Mutating a nanobody against a cytidylate kinase

The target was a cytidylate kinase from the DPANN group of archaea, and the sequence used may represent one domain of the protein. The binding site was a largely helical surface where aromatic and aliphatic side chains lay among charged ones. The binder was a nanobody of 120 residues, with three variable loops (CDR1, CDR2 and CDR3) on a supporting framework.

Target sequence: MYDKTIIIFGFSGSGKSTSANEVGKTLKLRVVHPSSILRNIIEKKEVDTKHTTHNEGFWESREGMKMFMDRLNEKVPPDVISDRIILREAEKGNVVIDSWSLPWIARKGIKIYLKADITTRAKRVAARDGISYESALNAVRIKDKETRRLFKKVYGFDIKMDLKVFDSIISTDGKSRKEVIGEIINVIGINKVSGKSHTL

Starting nanobody: QVQLVETGGGLVQAGGSLRLSCAASGNTFTFKYMGWFRQAPGKQRELVAAISNGGITDYADSVKGRFTISRDNTKGSVYLQMNSLKPEDTAVYYCAAVEISGGGAALNYWGRGTQVTVSS

The two are predicted to dock like this:
């Protein structure tokens, strides 16, 4: 049983949410997905952090749309509110969190970057969205650039360049899901044996 | 840099119609949500209408039945058809767009606004 926090980061199309679920299942850890947390905050429901699921369907709903569109005028964006709750979950331990911000803002945790080449990510986007590879590649390039700009503006770090926070960078290109999960578990095991922890 | 540009504002008599258009500059991704806000002098900016990339819509009560939002995902544009205009619809109208990044992070964009003036 692990009492540590595992933080998995990766750009869209890297498989971080799937990897978080599989690591959590294999190691019997809680899995926390930020989208589930944010939905519960906006809907004013009690936050259930024991077993969250990735909820892509919420973004397609009228309720998801209202959440983002109504909140455009507010001083505190919904994603910043989610960060505060997710930070508290990270402090509790025994958890896997797939998060974009936590590698840089969390005081502790084993921080893993799942890196996928842009061509691999573009192919996954093209298949998922039913668009050409060239269109997907262009969309991925623009979305990455805009997301980097947002994180630099809001948080002050560059999610592409400020990589010293990570305990491991794992390439997913040319690897099976089982191979990637095995590498993640190996990183967790090395850090557990060495007694490594991050104190910020 | 992604920029939203509104067109179609102007002066119209009460009871008239206008059609607002908004498009993103350059090659951009298809936004998850697009919509229109308005701000009258001395008032807070309010959401008028929103539309998802899948066609789900929502409207402010004050415009239901008079305004229709639509979008063209291929062109990356959003439109607001405004019918039966009233003097209280006078405002600067702003295009807005949202893209959801991984983990729920929102990429938010605003246009510069276009004036709509409805004379009695």
């Amino acid at each position: 049983m692990y009492d540590k926090t595992i933080i998995i980061f990766g750009f869209s199309g890297s498989g971080k949410s799937t990897s978080a679920n599989e690591v959590g299942k294999t190691l019997k850890l809680r899995v926390v997905h930020p989208s589930s947390i944010l939905r519960n905050i906006i809907e004013k429901k009690e936050v259930d952090t024991k077993h969250t699921t990735h909820n892509e369907g919420f973004w397609e709903s009228r309720e998801g749309m209202k959440m983002f569109m109504d909140r455009l005028n507010e001083k505190v964006p919904p994603d910043v509110i989610s960060d505060r709750i997710i930070l508290r979950e990270a402090e509790k331990g025994n958890v896997v969190i797939d998060s974009w911000s936590l590698p840089w803002i969390a005081r502790k945790g084993i921080k893993i970057y799942l890196k996928a080449d842009i061509t691999t990510r573009a192919k996954r986007v093209a298949a998922r969205d039913g668009i050409s590879y060239e269109s997907a590649l262009n969309a991925v390039r623009i979305k990455d650039k805009e997301t980097r700009r947002l994180f630099k503006k809001v948080y002050g770090f560059d999610i592409k360049m400020d990589l010293k926070v990570f305990d491991s960078i794992i390439s997913t290109d040319g690897k099976s899901r089982k191979e990637v999960i095995g590498e993640i578990i190996n990183v967790i095991g090395i850090n557990k044996v060495s007694g490594k922890s991050h104190t910020l | 840099q992604v920029q939203l540009v509104e067109t179609g504002g102007g002066l119209v008599q009460a009871g008239g119609s206008l059609r607002l258009s908004c498009a993103a500059s350059g090659n951009t991704f298809t936004f998850k949500y697009m919509g229109w806000f308005r701000q009258a002098p001395g008032k807070q900016r309010e959401l008028v209408a929103a539309i998802s990339n899948g066609g789900i819509t929502d409207y402010a009560d004050s415009v239901k039945g008079r305004f229709t939002i639509s979008r063209d995902n291929t062109k990356g544009s959003v439109y607001l058809q405004m019918n039966s205009l009233k003097p209280e619809d006078t405002a600067v109208y702003y295009c807005a767009a949202v893209e959801i990044s991984g983990g729920g992070a929102a990429l938010n964009y605003w246009g510069r606004g276009t004036q709509v003036t409805v004379s009695s």

Residues are numbered sequentially along each chain, without an antibody numbering scheme. All structures and effects on binding came from computer predictions of the complex, and none was measured.

In the starting model, the nanobody's CDR1, CDR2 and framework covered the target stretch from Trp59 to Asn73. CDR3 shared that surface and also reached the stretch from Lys143 to Phe151. Each design was made from the best sequence so far, called the template, and compared with it. Mutations always refer to the nanobody.

The first design combined Phe29Glu and Tyr33Gly in CDR1 with Ala50Leu in CDR2, and it came out far behind in the prediction. No reliable binding pose emerged. In the template, Phe29 had rested on the target's Ile142 and Lys143, and Ala50 on its Met65 and Met69. Tyr33 had lain against target Gly64, Met65, Phe68 and Met69 while hydrogen bonding to the backbone of Trp59. Losing both rings and crowding a small site could each have hurt, but their effects could not be separated.

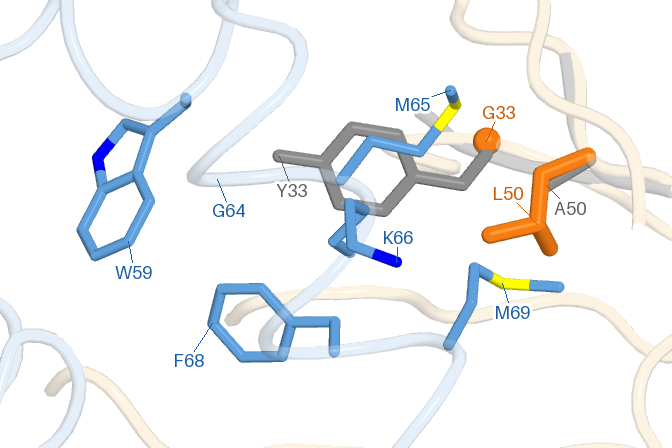
Tyr33Gly and Ala50Leu laid onto the template's pose near target Trp59, Met65, Phe68 and Met69, with old side chains in gray, new ones in orange and target residues in blue. The close-ups each come from a single predicted structure, whose polar contacts are dashed; a bond that most other predictions lack is treated as absent in the text.

Phe29Ile, tested alone, came out behind. Isoleucine still touched the target's Ile142 but no longer reached Lys143, and the hydrogen bond from nanobody Ser101 to target Thr147 disappeared. Both side chains are hydrophobic, so the longer, flatter ring probably mattered for spanning this patch.

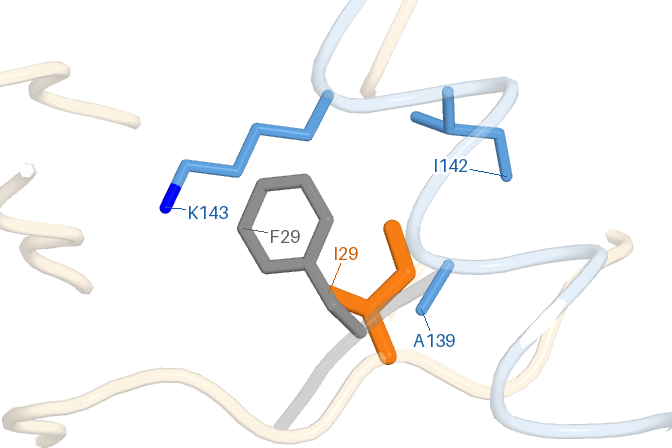
Phe29Ile beside target Ala139, Ile142 and Lys143.

Met34Asn and Gly35Phe in CDR1, together with Ala106Lys in CDR3, put the next design far behind in the prediction. It could not be placed on the target with confidence. Met34 and Gly35 had only grazed the target's Met69, whereas Ala106 had sat against its Phe68. The mutations may have disturbed the nanobody's own packing or brought a charge too close to a nonpolar surface.

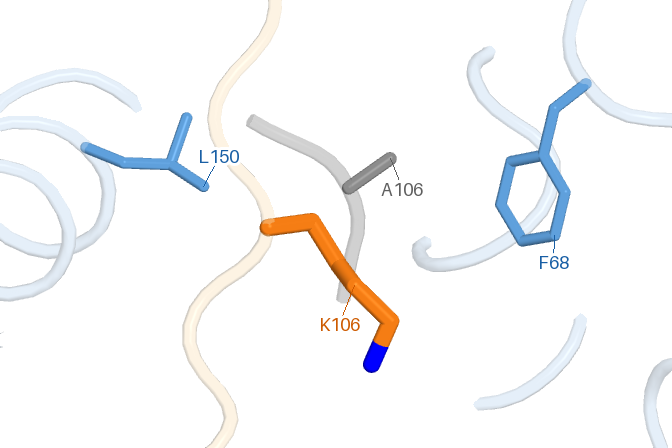
Ala106Lys laid onto the template's pose near target Phe68 and Leu150.

With Ser101Asn in CDR3, the prediction came out ahead. Serine had touched and hydrogen bonded to the target's Thr147. Asparagine kept the bond and also reached Trp100, in a target loop. Nanobody Ala105 now met that tryptophan too, Gly103 formed a backbone hydrogen bond with it, and framework Arg45 gained a hydrogen bond to target Asn73. These gains apparently outweighed the loss of a bond between the nanobody's Ile100 backbone and target Lys143. This design became the template.

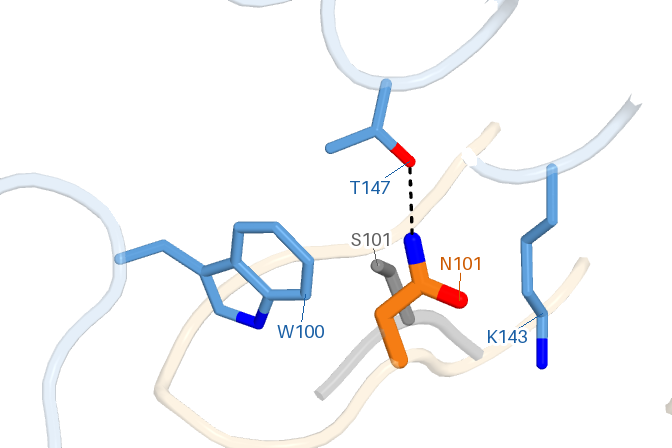
Ser101Asn among target Trp100, Lys143 and Thr147.

Asn108Trp, near the end of CDR3, came out far behind. Asparagine had lain against the target's Leu72, and with tryptophan there was no trustworthy pose. A large hydrophobic ring might seem a good partner for leucine, but room was probably limited, since nanobody Phe37, Val98 and Trp110 also gathered around that residue.

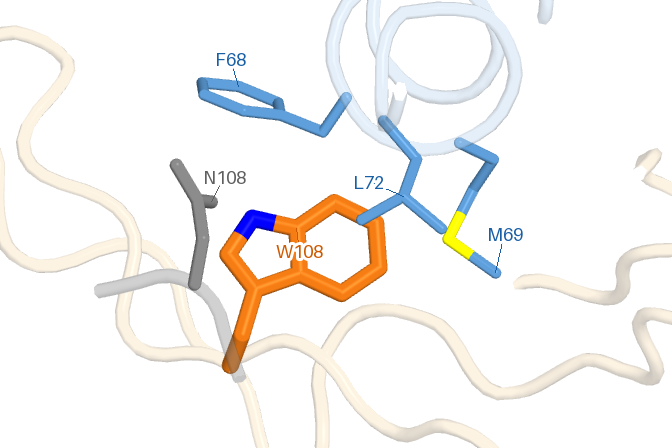
Asn108Trp near target Phe68, Met69 and Leu72.

The single mutation Tyr33Leu fell far behind the template in the prediction. Leucine still contacted the target's Met65, Phe68 and Met69, and it touched Trp59, but it had no hydroxyl to bond to the Trp59 backbone. The neighboring salt bridge between nanobody Lys32 and target Glu60 was also lost. Hydrophobic contact alone thus seemed insufficient where tyrosine had supplied both a ring and a polar anchor.

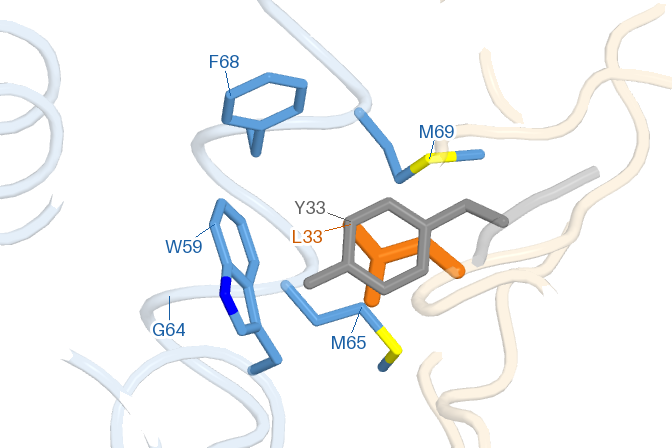
Tyr33Leu against target Trp59, Met65, Phe68 and Met69.

Asn101Gly came out behind. Without a side chain, this position lost its contact with the target's Trp100 and its hydrogen bond to Thr147, which it now only brushed. The backbones of nanobody Gly102 and Gly104 found bonds to target Thr147 and Arg71, but several contacts outside CDR3 were lost. Another glycine in this glycine-rich loop may have let it settle differently without replacing what the side chain had provided.

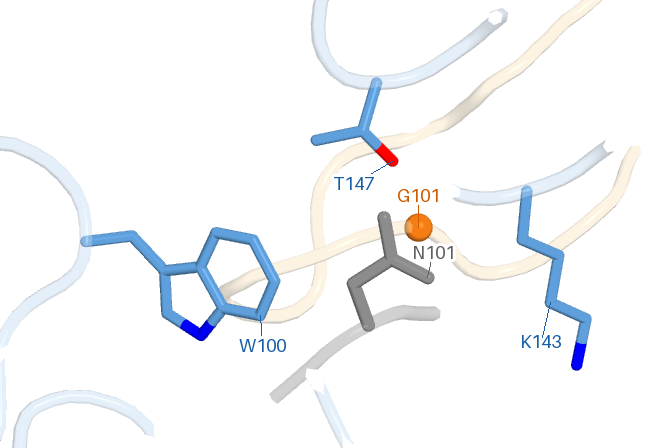
Asn101Gly near target Trp100, Lys143 and Thr147.

A design carrying Lys32Leu and Tyr33Phe in CDR1 and Leu107Ile in CDR3 came out far behind in the prediction. Its pose was too uncertain to interpret. The mutations removed the charge that had paired with the target's Glu60 and the hydroxyl that had bonded to its Trp59, and they reshaped a side chain that had rested on its Glu146 and Leu150. Two of these changes looked conservative, yet no single mutation could be blamed or cleared.

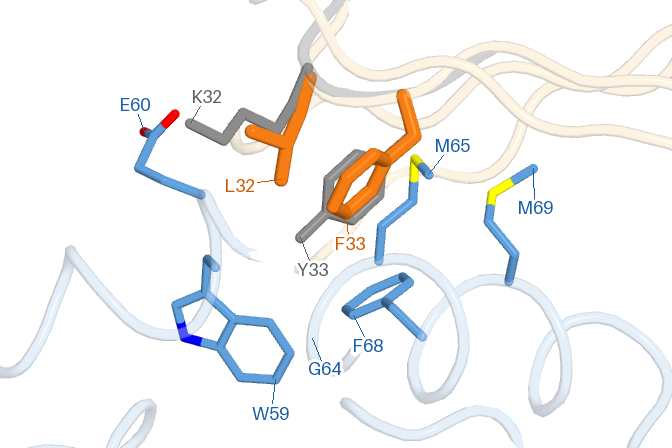
Tyr33Phe and Lys32Leu laid onto the template's pose near target Trp59, Glu60, Met65 and Phe68.

Tyr33Ala, combined with Asp58Leu in CDR2 and Ala106Met in CDR3, also finished far behind in the prediction. Leu58 added the target's Met65 and Lys66 to an existing contact with Arg62, and Met106 reached target Arg71 as well as Phe68. Ala33, however, retained only Met65, and the bond from nanobody Gly103 to target Trp100 was lost. The result agreed with a need for tyrosine at position 33, although the other mutations may have contributed.

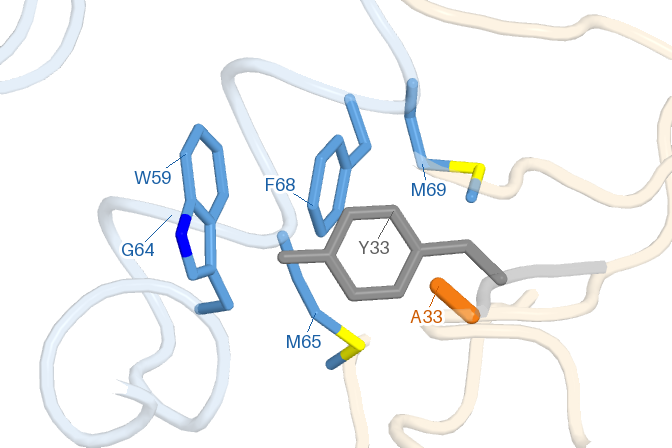
Tyr33Ala near target Trp59, Met65, Phe68 and Met69.

The prediction for Ala105Trp, in the middle of CDR3, came out ahead. Alanine had touched only the target's Trp100 and Phe151. Tryptophan kept both and extended to target Asp79, Val80, Asp83, Leu150, Val154 and Tyr155. It appeared to fill a roomy pocket with hydrophobic walls and an acidic side, which would suit a broad ring system bearing a hydrogen bond donor. Although nanobody Gly103 lost its bond to target Trp100, this design became the template.

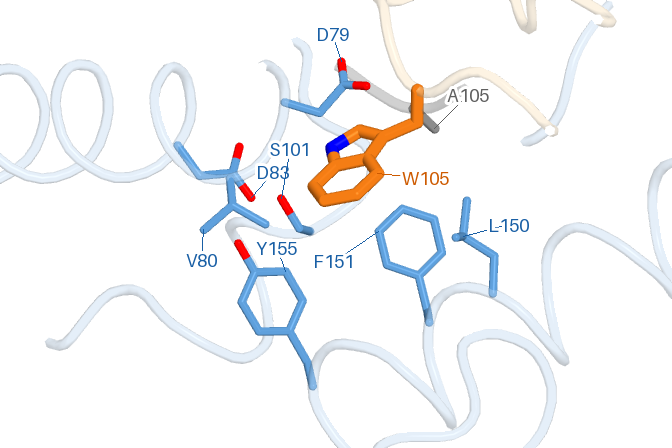
Ala105Trp among target Asp79, Val80, Asp83, Leu150, Phe151 and Tyr155.

Trp105Tyr then came out far behind. Tyrosine touched the target's Asp79, Trp100 and Phe151 and hydrogen bonded to its Ser101, but gave up Val80, Asp83, Leu150, Val154 and Tyr155. Farther away, nanobody Arg45 lost a bond to target Asn73. An aromatic ring was evidently not enough, and the new bond did not seem to compensate for the poorer fit.

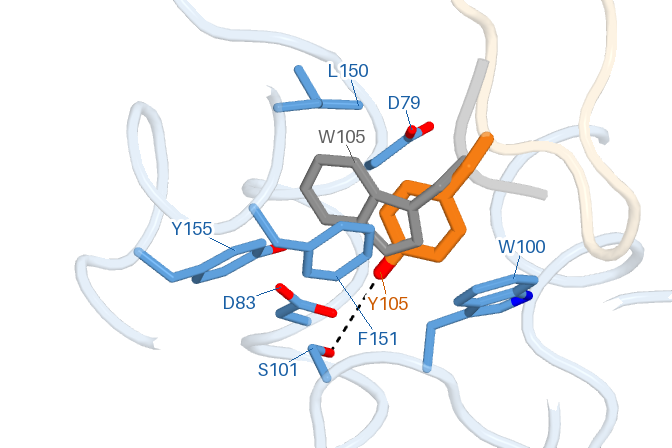
Trp105Tyr near target Asp79, Trp100, Ser101 and Phe151.

Phe31Ile and Tyr33Asn in CDR1, with Ser52Ile in CDR2, left the design far behind in the prediction. No dependable pose was found. Phe31 had made no consistent contact with the target, and Ser52 had only skimmed its Met65. The loss of Tyr33 was therefore the likeliest cause, since asparagine can hydrogen bond but lacks the reach and the ring. Changes in loop shape could not be excluded.

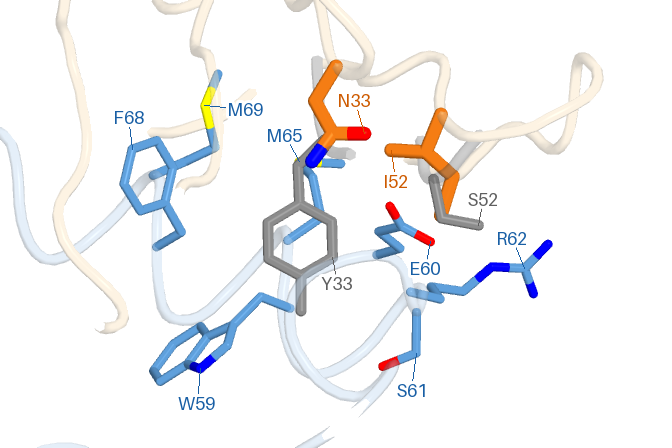
Tyr33Asn and Ser52Ile laid onto the template's pose near target Trp59, Arg62, Met65 and Phe68.

Trp105Pro came out behind the template. Proline held on to the target's Leu150, Phe151 and Tyr155 but lost the rest of the pocket, and the backbone bond from nanobody Thr57 to target Arg62 disappeared. Incomplete filling was again a plausible cause. The contacts did not clearly explain why proline cost less than the larger tyrosine.

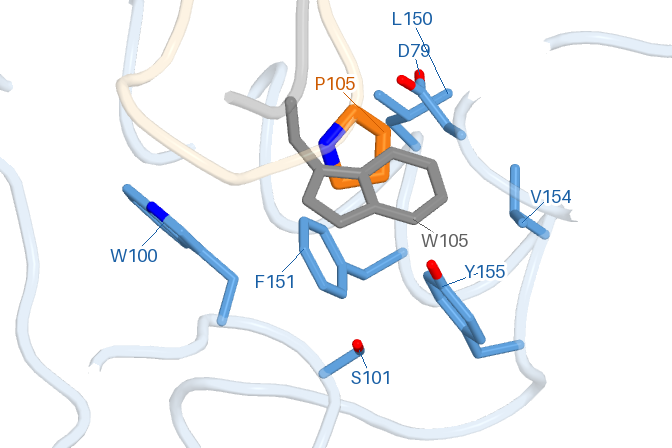
Trp105Pro beside target Leu150, Phe151 and Tyr155.

Asp58Tyr, Trp105Arg and Leu107Gln together came out far behind in the prediction. Arg105 formed salt bridges with the target's Asp79 and Asp83 and a hydrogen bond to Tyr155, but lost Val80, Trp100, Leu150 and Val154. Tyr58 kept target Lys66 and lost Arg62. Gln107 preserved leucine's contacts and bonded to the backbone of target Glu146, while nanobody Tyr109 lost its hold on that residue. The new polar pairings may not have repaid the cost of shedding water and giving up hydrophobic packing, though no mutation was isolated.

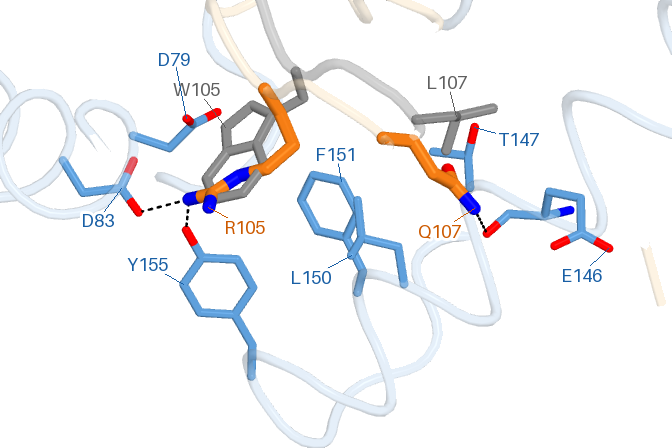
Trp105Arg and Leu107Gln near target Asp79, Asp83, Glu146, Leu150 and Tyr155.

Asn101Gly was tried again, now on the template containing Trp105, and came out far behind. As before, the position lost the target's Trp100 and its bond to Thr147, and the same backbone bonds appeared nearby. Nanobody Val2, Thr28 and Phe29 also lost contacts with target Glu146, Ile142 and Ala139, respectively. Filling the pocket had apparently not removed the need for a side chain at position 101.

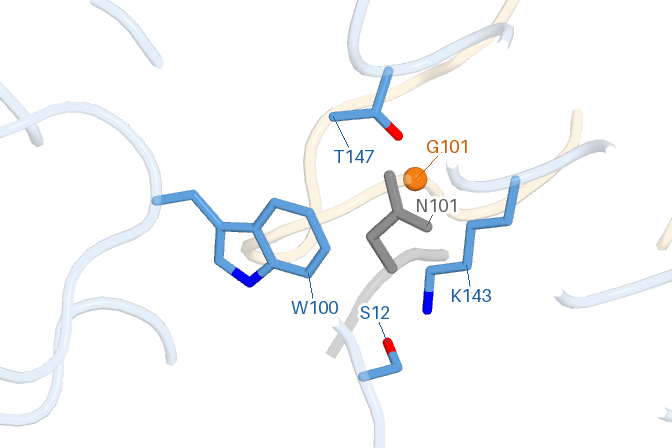
Asn101Gly in the Trp105 template, near target Ser12, Trp100, Lys143 and Thr147.

Thr57Lys in CDR2, combined with Val98Ile and Asn101Leu in CDR3, came out ahead in the prediction. Lys57 lacked threonine's backbone bond to the target's Arg62 and made only glancing contacts, but nanobody Asp58 gained a salt bridge with that arginine. Ile98 added target Met69 to valine's contacts with Phe68 and Leu72. Leu101 gave up the hydrogen bond to target Thr147 and instead lay against Trp100, Lys143 and Thr147. Nanobody Asn108 also gained a bond to target Arg71. Fuller nonpolar packing may have helped, but the credit belonged to the combination, and all three mutations were kept.

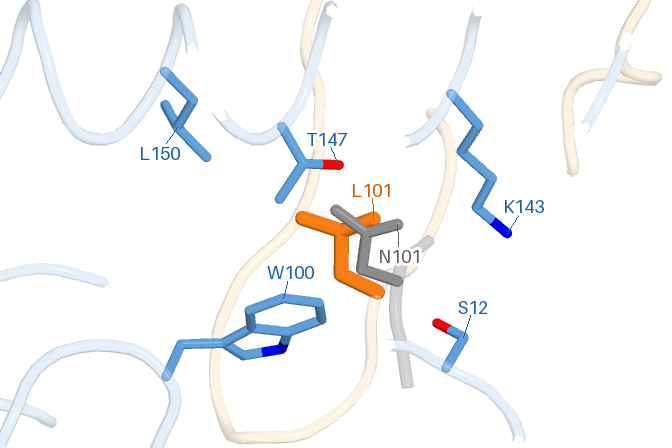
Asn101Leu among target Trp100, Lys143, Thr147 and Leu150.

This last design was the best overall. It differed from the starting nanobody by Thr57Lys, Val98Ile, Ser101Leu and Ala105Trp, came out far ahead of it in the prediction, and had a confidently modelled interface.

Final nanobody: QVQLVETGGGLVQAGGSLRLSCAASGNTFTFKYMGWFRQAPGKQRELVAAISNGGIKDYADSVKGRFTISRDNTKGSVYLQMNSLKPEDTAVYYCAAIEILGGGWALNYWGRGTQVTVSS

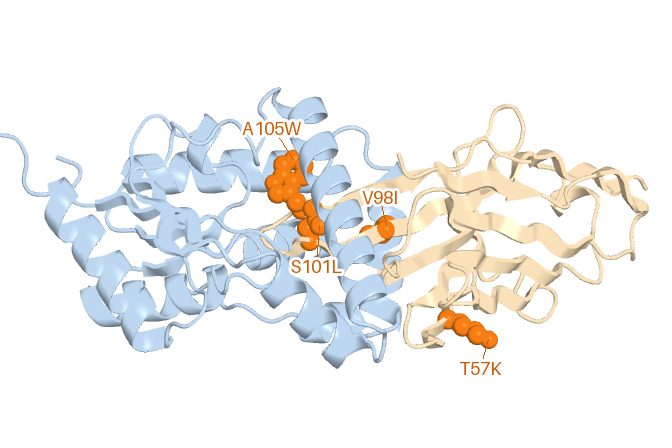
The whole final complex, with the target in pale blue, the nanobody in pale orange and the side chains that differ from the start as orange spheres.

The predictions favored a binder that covered the target's hydrophobic surface at Met65, Phe68, Met69 and Leu72 while filling the pocket lined by its Trp100, Leu150, Phe151 and Tyr155. On the nanobody, position 33 called for tyrosine, which joined packing to a hydrogen bond with the target backbone, and position 105 did best with tryptophan, which spanned the pocket and in the final model bonded to target Asp83. Position 101 favored a side chain long enough to touch target Trp100 as well as Thr147, either asparagine or, in combination, leucine. Phenylalanine was preferred to isoleucine at position 29. Salt bridges from nanobody Lys32, Asp58 and Glu99 to target Glu60, Arg62 and Lys143 accompanied this packing, though none was tested alone. The predictions argued against replacing Tyr33, putting glycine at 101 or tryptophan at 108, and trading the packing of Trp105 for a smaller side chain or new polar bonds.